The target is a PhoU domain-containing protein from Pseudomonas: MWMRKRRDSLVQDLYETVEDLRSLGDHLMELSLEMAQNNLPRAAQSTARMVLTVQEREILLRKHADRLSKTGNLGRRVTDHLADRAAGTSSDSRPDN

The starting binder is a nanobody: EVQLVESGGRLVRTGGSLRLSCAASYFTLDVMSMGWFRQAPGKEREVVAAINPHDGSTTHASFVKGRFTISRDNAKNTVYLQMNSLKPEDTAVYYCAMVNFSGSIEDWHAFYWGQGTQVTVSS

Predicted complex (target, then binder):
Amino acid sequence: MWMRKRRDSLVQDLYETVEDLRSLGDHLMELSLEMAQNNLPRAAQSTARMVLTVQEREILLRKHADRLSKTGNLGRRVTDHLADRAAGTSSDSRPDN
Amino acid sequence: EVQLVESGGRLVRTGGSLRLSCAASYFTLDVMSMGWFRQAPGKEREVVAAINPHDGSTTHASFVKGRFTISRDNAKNTVYLQMNSLKPEDTAVYYCAMVNFSGSIEDWHAFYWGQGTQVTVSS
Repeated sequence: MWMRKRRDSLVQDLYETVEDLRSLGDHLMELSLEMAQNNLPRAAQSTARMVLTVQEREILLRKHADRLSKTGNLGRRVTDHLADRAAGTSSDSRPDN
Repeated sequence: EVQLVESGGRLVRTGGSLRLSCAASYFTLDVMSMGWFRQAPGKEREVVAAINPHDGSTTHASFVKGRFTISRDNAKNTVYLQMNSLKPEDTAVYYCAMVNFSGSIEDWHAFYWGQGTQVTVSS
């Protein structure tokens, strides 16, 4: 139980970080376009390259978060549900949904 | 000025082939995440394909897999969409776009659009 809650909290933190990276990348892209509109070509190109880095980190982190979520949460919840049905455990006050 | 100019759309017969081009200005393709979207009459725009500017890797929507290929020529600052085995349901305005590509292709969205080029596939 403590291990599952700690893993779920970690997975949630990872997904929140992924969304922060996506938001940062989106804002940097908008800034890059604004710099281009204001004829700042070196700054616009430099900012666009920063977007690439942010996107690569976002993609990698989401990949890891997906792996942790699939191997931990989904499999465990199915197992807990089947075990509750078969065994009638003392934690059966509410079915895991 | 930042411009994405699509070209190559025309009328073709079912089973035909067509290559679309997107000439980009201002940004070089090695820093610009590019994709193709399409919009059929009465439908929302949908992602067709995208290319990762860093390593050139490509991702295609499942409905075009095996038929369409995105590519680029960095020397010409141009992105292409090679379209083979065309079907009437491929009839749409095709847009080149700067995209935020992330995990799932369904989550990609565009920040800047070209004006589009019409592709019509007749029976």

The site is a largely helical surface. The binder's CDR1 covers a nonpolar patch around target L33, A36 and A48, CDR2 meets target L52 and E56, and CDR3 lies across target R22, D26, M29 and Q55. Numbering is sequential along each chain and follows no antibody scheme. Nothing here is measured in a lab: the structures are predicted, and each effect is judged from those predictions. Each trial is built on, and compared with, the best design so far, called the parent.

Trial 1 changes F to M at position 27 and T to N at position 28. F27 rests against target S32, L33, A36, A44 and A48, while T28 grazes target Q45. With both mutations in place, the binder is predicted to bind worse. The variant cannot be placed reliably; the patch may prefer a ring, though either mutation could be responsible.

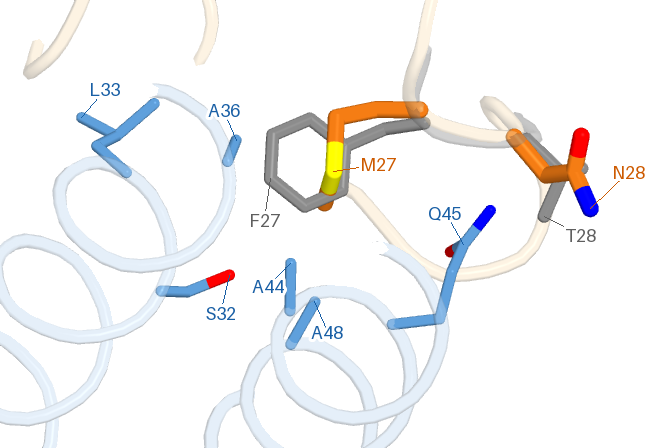
Positions 27 (F to M) and 28 (T to N) are overlaid on the parent's pose near target L33, A36 and Q45, with old side chains gray, new ones orange and target residues blue. Dashes in these pictures mark polar contacts in a single prediction; the text goes by what most predictions agree on, which may be fewer bonds.

Trial 2 changes Y to E at position 26 and D to G at position 107. Y26 lies against target A36 and P41 and hydrogen-bonds to the A36 backbone; D107 makes a backbone hydrogen bond to target R22. The pair is modelled as affinity-reducing. No dependable pose emerges, but glutamate seems ill suited to such nonpolar neighbours.

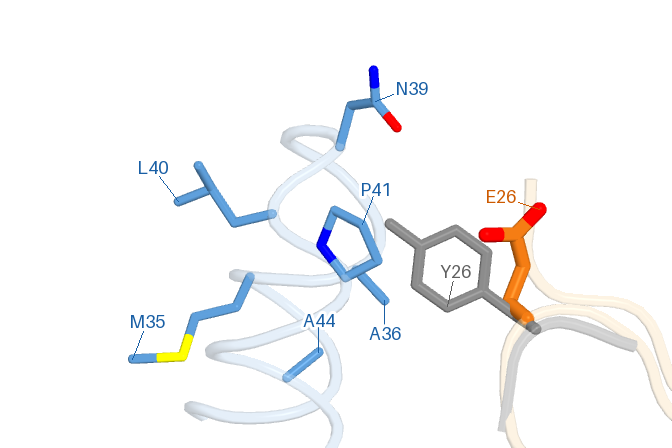
Y to E at position 26 is overlaid on the parent's pose near target A36 and P41.

Trial 3 changes F to R at position 27, over the nonpolar patch, and F to N at position 101, which contacts target Q55 and I59. We expect a far poorer binder than the parent. Its placement is uncertain, but trading two rings for polar groups probably sacrifices hydrophobic burial.

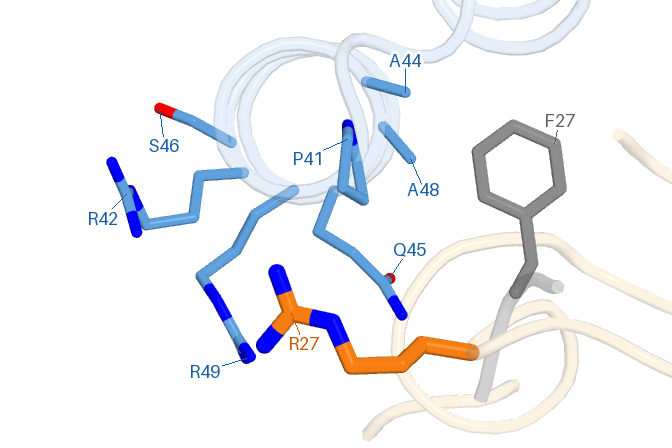
F to R at position 27 is overlaid on the parent's pose near target A44, Q45 and A48.

Trial 4 changes M to I at position 98, which brushes target L33, and D to R at position 107, the backbone partner of target R22. Predicted binding stays about the same, and the parent is kept. I98 contacts target M29, and R107 retains the bond, as a main-chain interaction can.

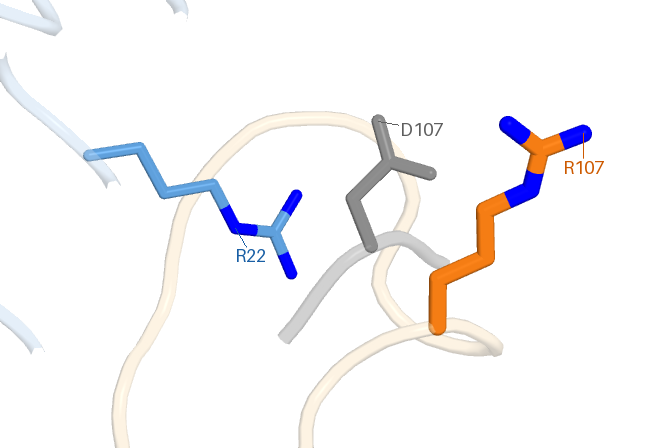
D to R at position 107 is shown with target R22.

Trial 5 changes only Y to N at position 26, removing the ring beside target A36 and P41. The mutation is computed to reduce affinity. There is no trustworthy pose, but asparagine, like glutamate earlier, presumably lacks tyrosine's reach and flat surface.

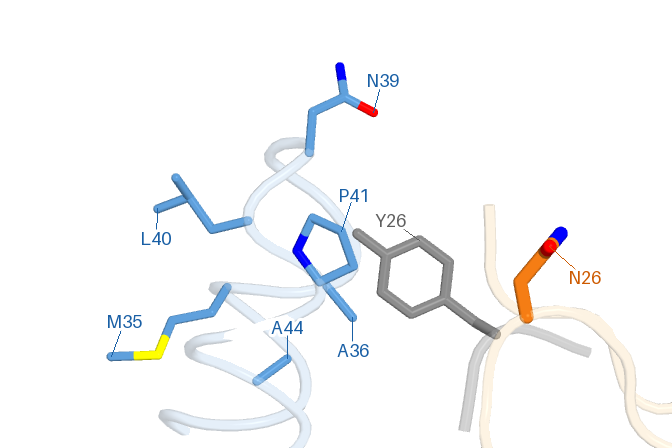
Y to N at position 26 is shown with target A36 and P41.

Trial 6 changes P to I at position 53 and H to Y at position 54, which lean on target L52 and E56 respectively. The prediction is a poorer binder than the parent. The pose is unresolved, so crowding by two larger side chains is only a guess.

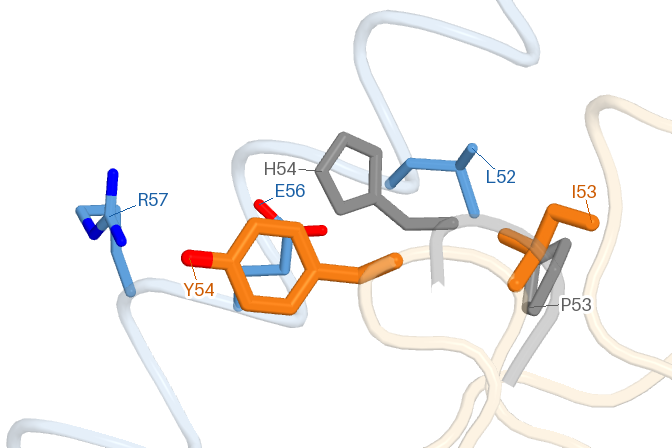
Positions 53 (P to I) and 54 (H to Y) are overlaid on the parent's pose near target L52 and E56.

Trial 7 changes N to T at position 100 and S to G at position 102. N100 hydrogen-bonds to target D26 and Q55, and S102 to target R22. With these in place, the binder is predicted to bind better and becomes the parent. T100 bonds to target R22 and D26 and contacts M29 and Q55. G102 makes little contact, and binder F101 gains a backbone hydrogen bond to target Q55. Threonine's hydroxyl and methyl may suit this mixed surface, while glycine may let the loop settle.

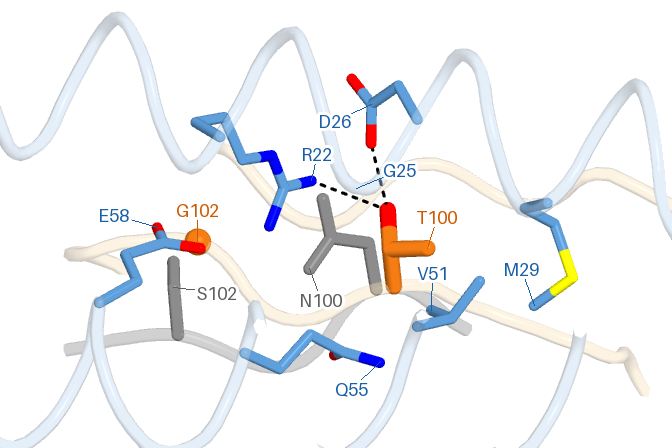
Positions 100 (N to T) and 102 (S to G) are shown with target R22, D26, M29 and Q55.

Trial 8 changes D to Q at position 107, where the backbone bonds to target R22. This is modelled as affinity-reducing. That bond survives, but target Q55 loses its packing with binder T100 and its bond to F101. Since arginine was tolerated in trial 4, a loop shift seems likelier than a need for negative charge.

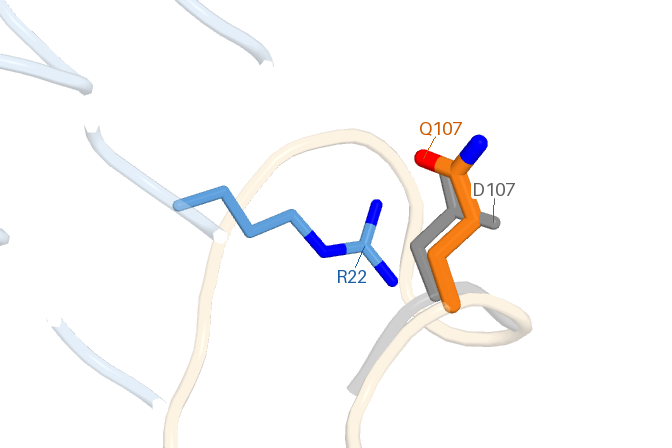
D to Q at position 107 is shown with target R22.

Trial 9 changes H to K at position 109, which hydrogen-bonds to target D26. We expect a better binder than the parent, and the mutation carries forward. K109 only skims target D26, while binder Y112 now meets target L33, so the benefit may be indirect.

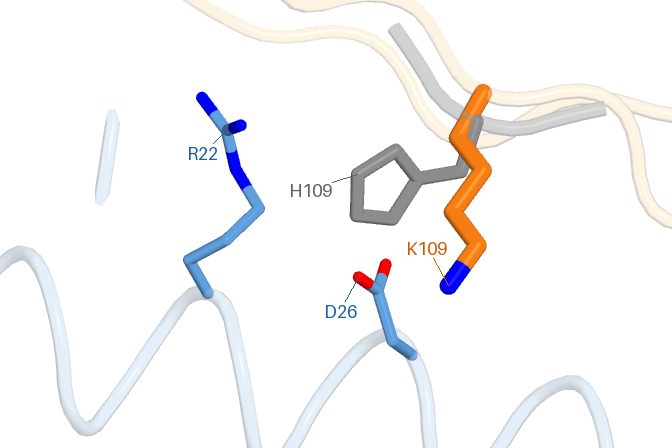
H to K at position 109 is shown with target R22 and D26.

Trial 10 changes P to G at position 53 and H to L at position 54. P53 contacts target L52, and H54 touches and hydrogen-bonds to target E56. With both in place, predicted binding improves, making this the parent. L54 spans target L52 and E56, while G53 hardly reaches L52. Either added flexibility or leucine's packing could account for the gain.

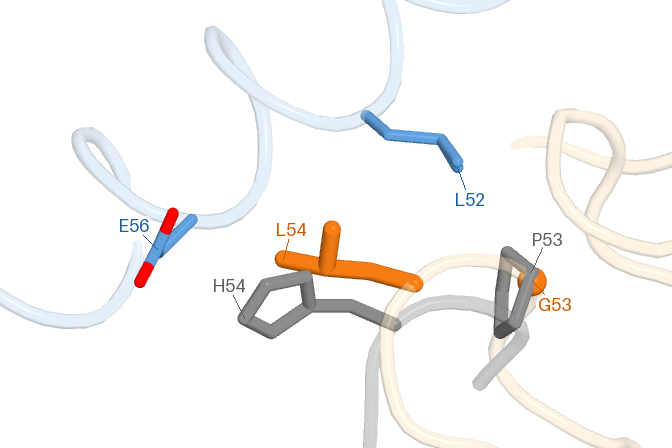
Positions 53 (P to G) and 54 (H to L) are shown with target L52 and E56.

Trial 11 changes V to Y at position 31, against target A48 and R49, and F to A at position 111, against target D26, M29 and E30. The pair is computed to reduce affinity sharply. No reliable pose results; tyrosine may overfill one spot while alanine empties the other.

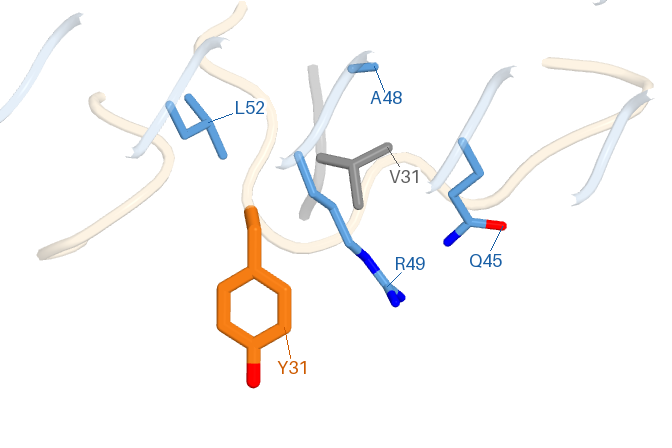
V to Y at position 31 is shown with target A48 and R49.

Trial 12 changes G to E at position 102, in light contact with target R22, E58 and I59. The prediction is a poorer binder than the parent. E102 forms a salt bridge with target R22 but approaches the acidic D26 and E58, whose repulsion probably outweighs it. Binder Y26 also loses its hydrogen bond to target A36.

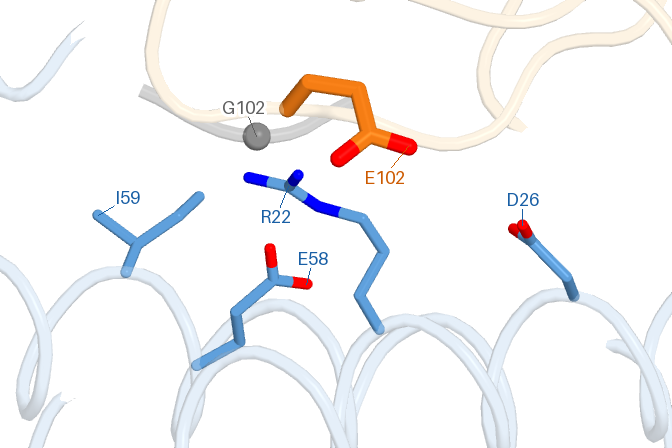
G to E at position 102 is shown with target R22, D26 and E58.

Trial 13 changes F to L at position 111, over target D26, M29 and E30. With leucine in place, the binder is predicted to bind far worse. Of those contacts, only M29 remains. Binder T100 and F101 lose their hold on target Q55, although F101 now bonds to target R22 and binder D30 pairs with target R49. The broad ring apparently helps seat CDR3.

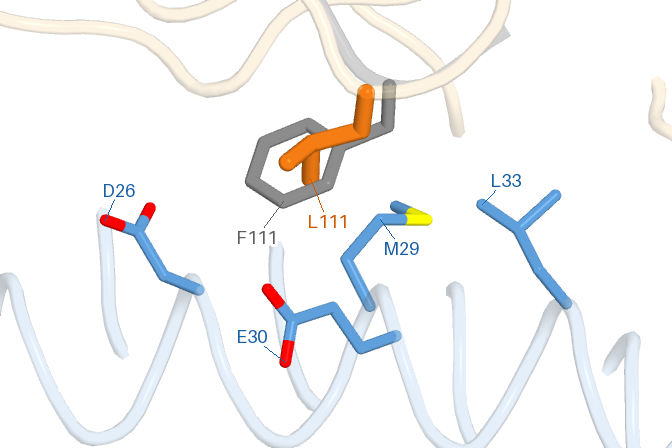
F to L at position 111 is shown with target D26, M29 and E30.

Trial 14 changes L to G at position 54, removing the side chain against target L52 and E56. This is modelled as roughly affinity-neutral, and the parent stays. G54 merely brushes target L52, so leucine's packing seems dispensable. The gain in trial 10 may owe more to G53 or to losing histidine.

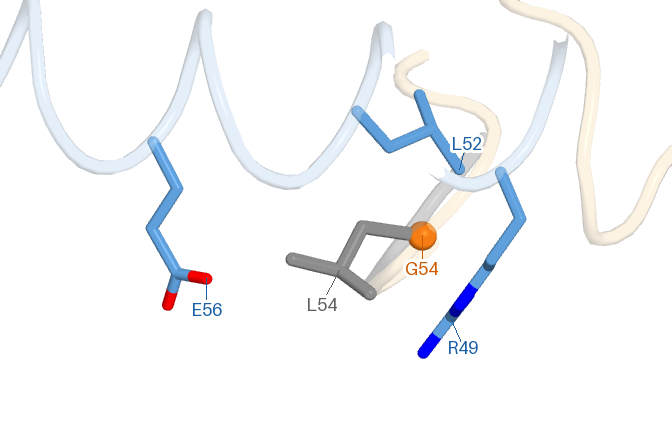
L to G at position 54 is shown with target L52 and E56.

Trial 15 changes D to S at position 30, which grazes target L52, and K to R at position 109, which grazes target R22 and D26. We expect a much poorer binder than the parent. S30 stays peripheral, R109 forms a salt bridge with target D26 but nears the positive R22, and binder F27 loses target S32. Repulsion may contribute, but neither mutation is tested alone.

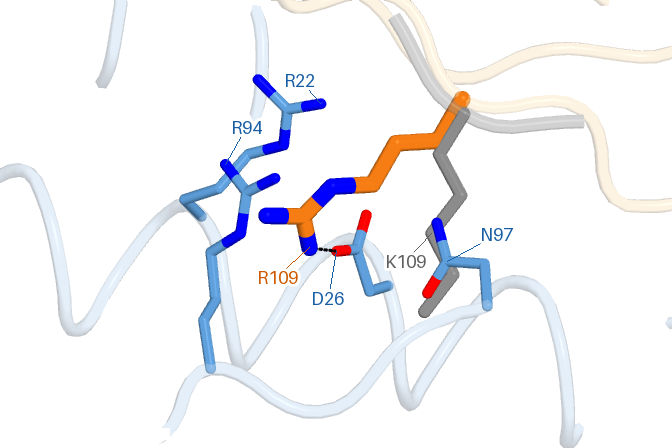
K to R at position 109 is shown with target R22 and D26.

Trial 16 changes T to H at position 28 and D to M at position 30, which scarcely reach target Q45 and L52 respectively. The pair is computed to be strongly affinity-reducing. Both new residues stay marginal, and binder V31 loses target R49, which hardly explains so large a drop. Replacing D30 is shared with trial 15, hinting that it matters.

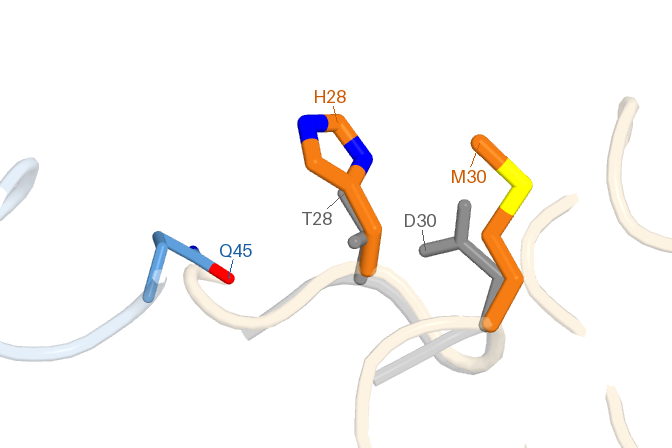
Positions 28 (T to H) and 30 (D to M) are shown with target Q45.

Trial 17 changes F to R at position 111, the ring covering target D26, M29 and E30. The prediction is a poorer binder than the parent. R111 keeps target D26 and M29 but loses E30, and binder F27 loses target S32. A new salt bridge to target D26 may explain why arginine costs less than leucine.

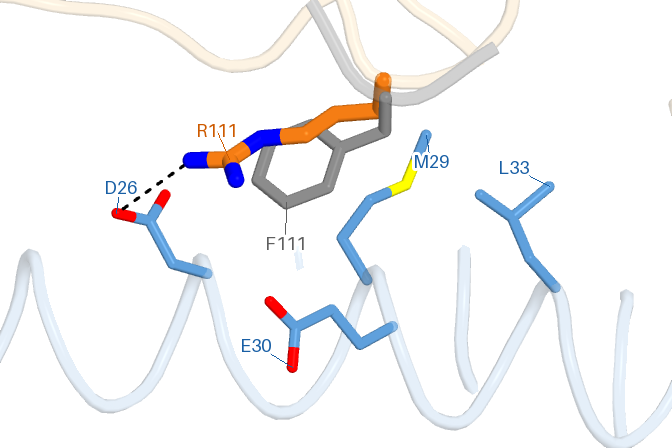
F to R at position 111 is shown with target D26, M29 and E30.

The best design comes from trial 10 and carries G53, L54, T100, G102 and K109. Its interface is confidently modelled, and it is predicted to bind far better than the start: EVQLVESGGRLVRTGGSLRLSCAASYFTLDVMSMGWFRQAPGKEREVVAAINGLDGSTTHASFVKGRFTISRDNAKNTVYLQMNSLKPEDTAVYYCAMVTFGGSIEDWKAFYWGQGTQVTVSS

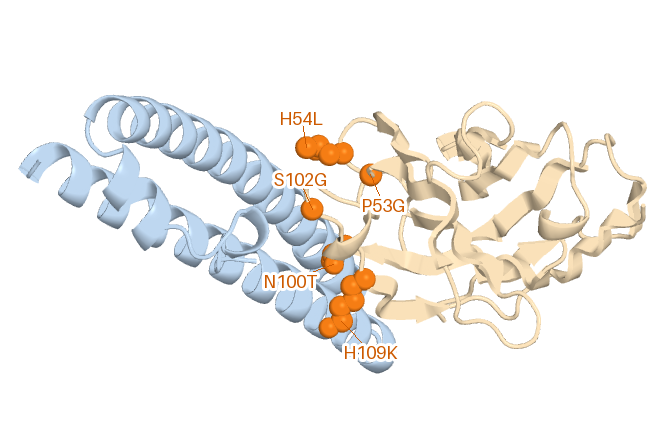
The final complex shows the target in pale blue and the binder in pale orange, with side chains that differ from the start as orange spheres.

For this target, the predictions favor three aromatic anchors: Y26 against target A36 and P41, F111 across target D26, M29 and E30, and probably F27 on the nonpolar patch, though it is only changed alongside other residues. They favor the compact pair T100 and G102 near target R22, D26 and Q55, and lysine over histidine at 109. In CDR2 they favor G53 with either leucine or glycine at 54. Binder D107 is best kept, as are D30 and V31 on less direct evidence. They disfavor shrinking the anchors, enlarging 53 and 54 together, and adding salt bridges at target R22 or D26 that also bring like charges together.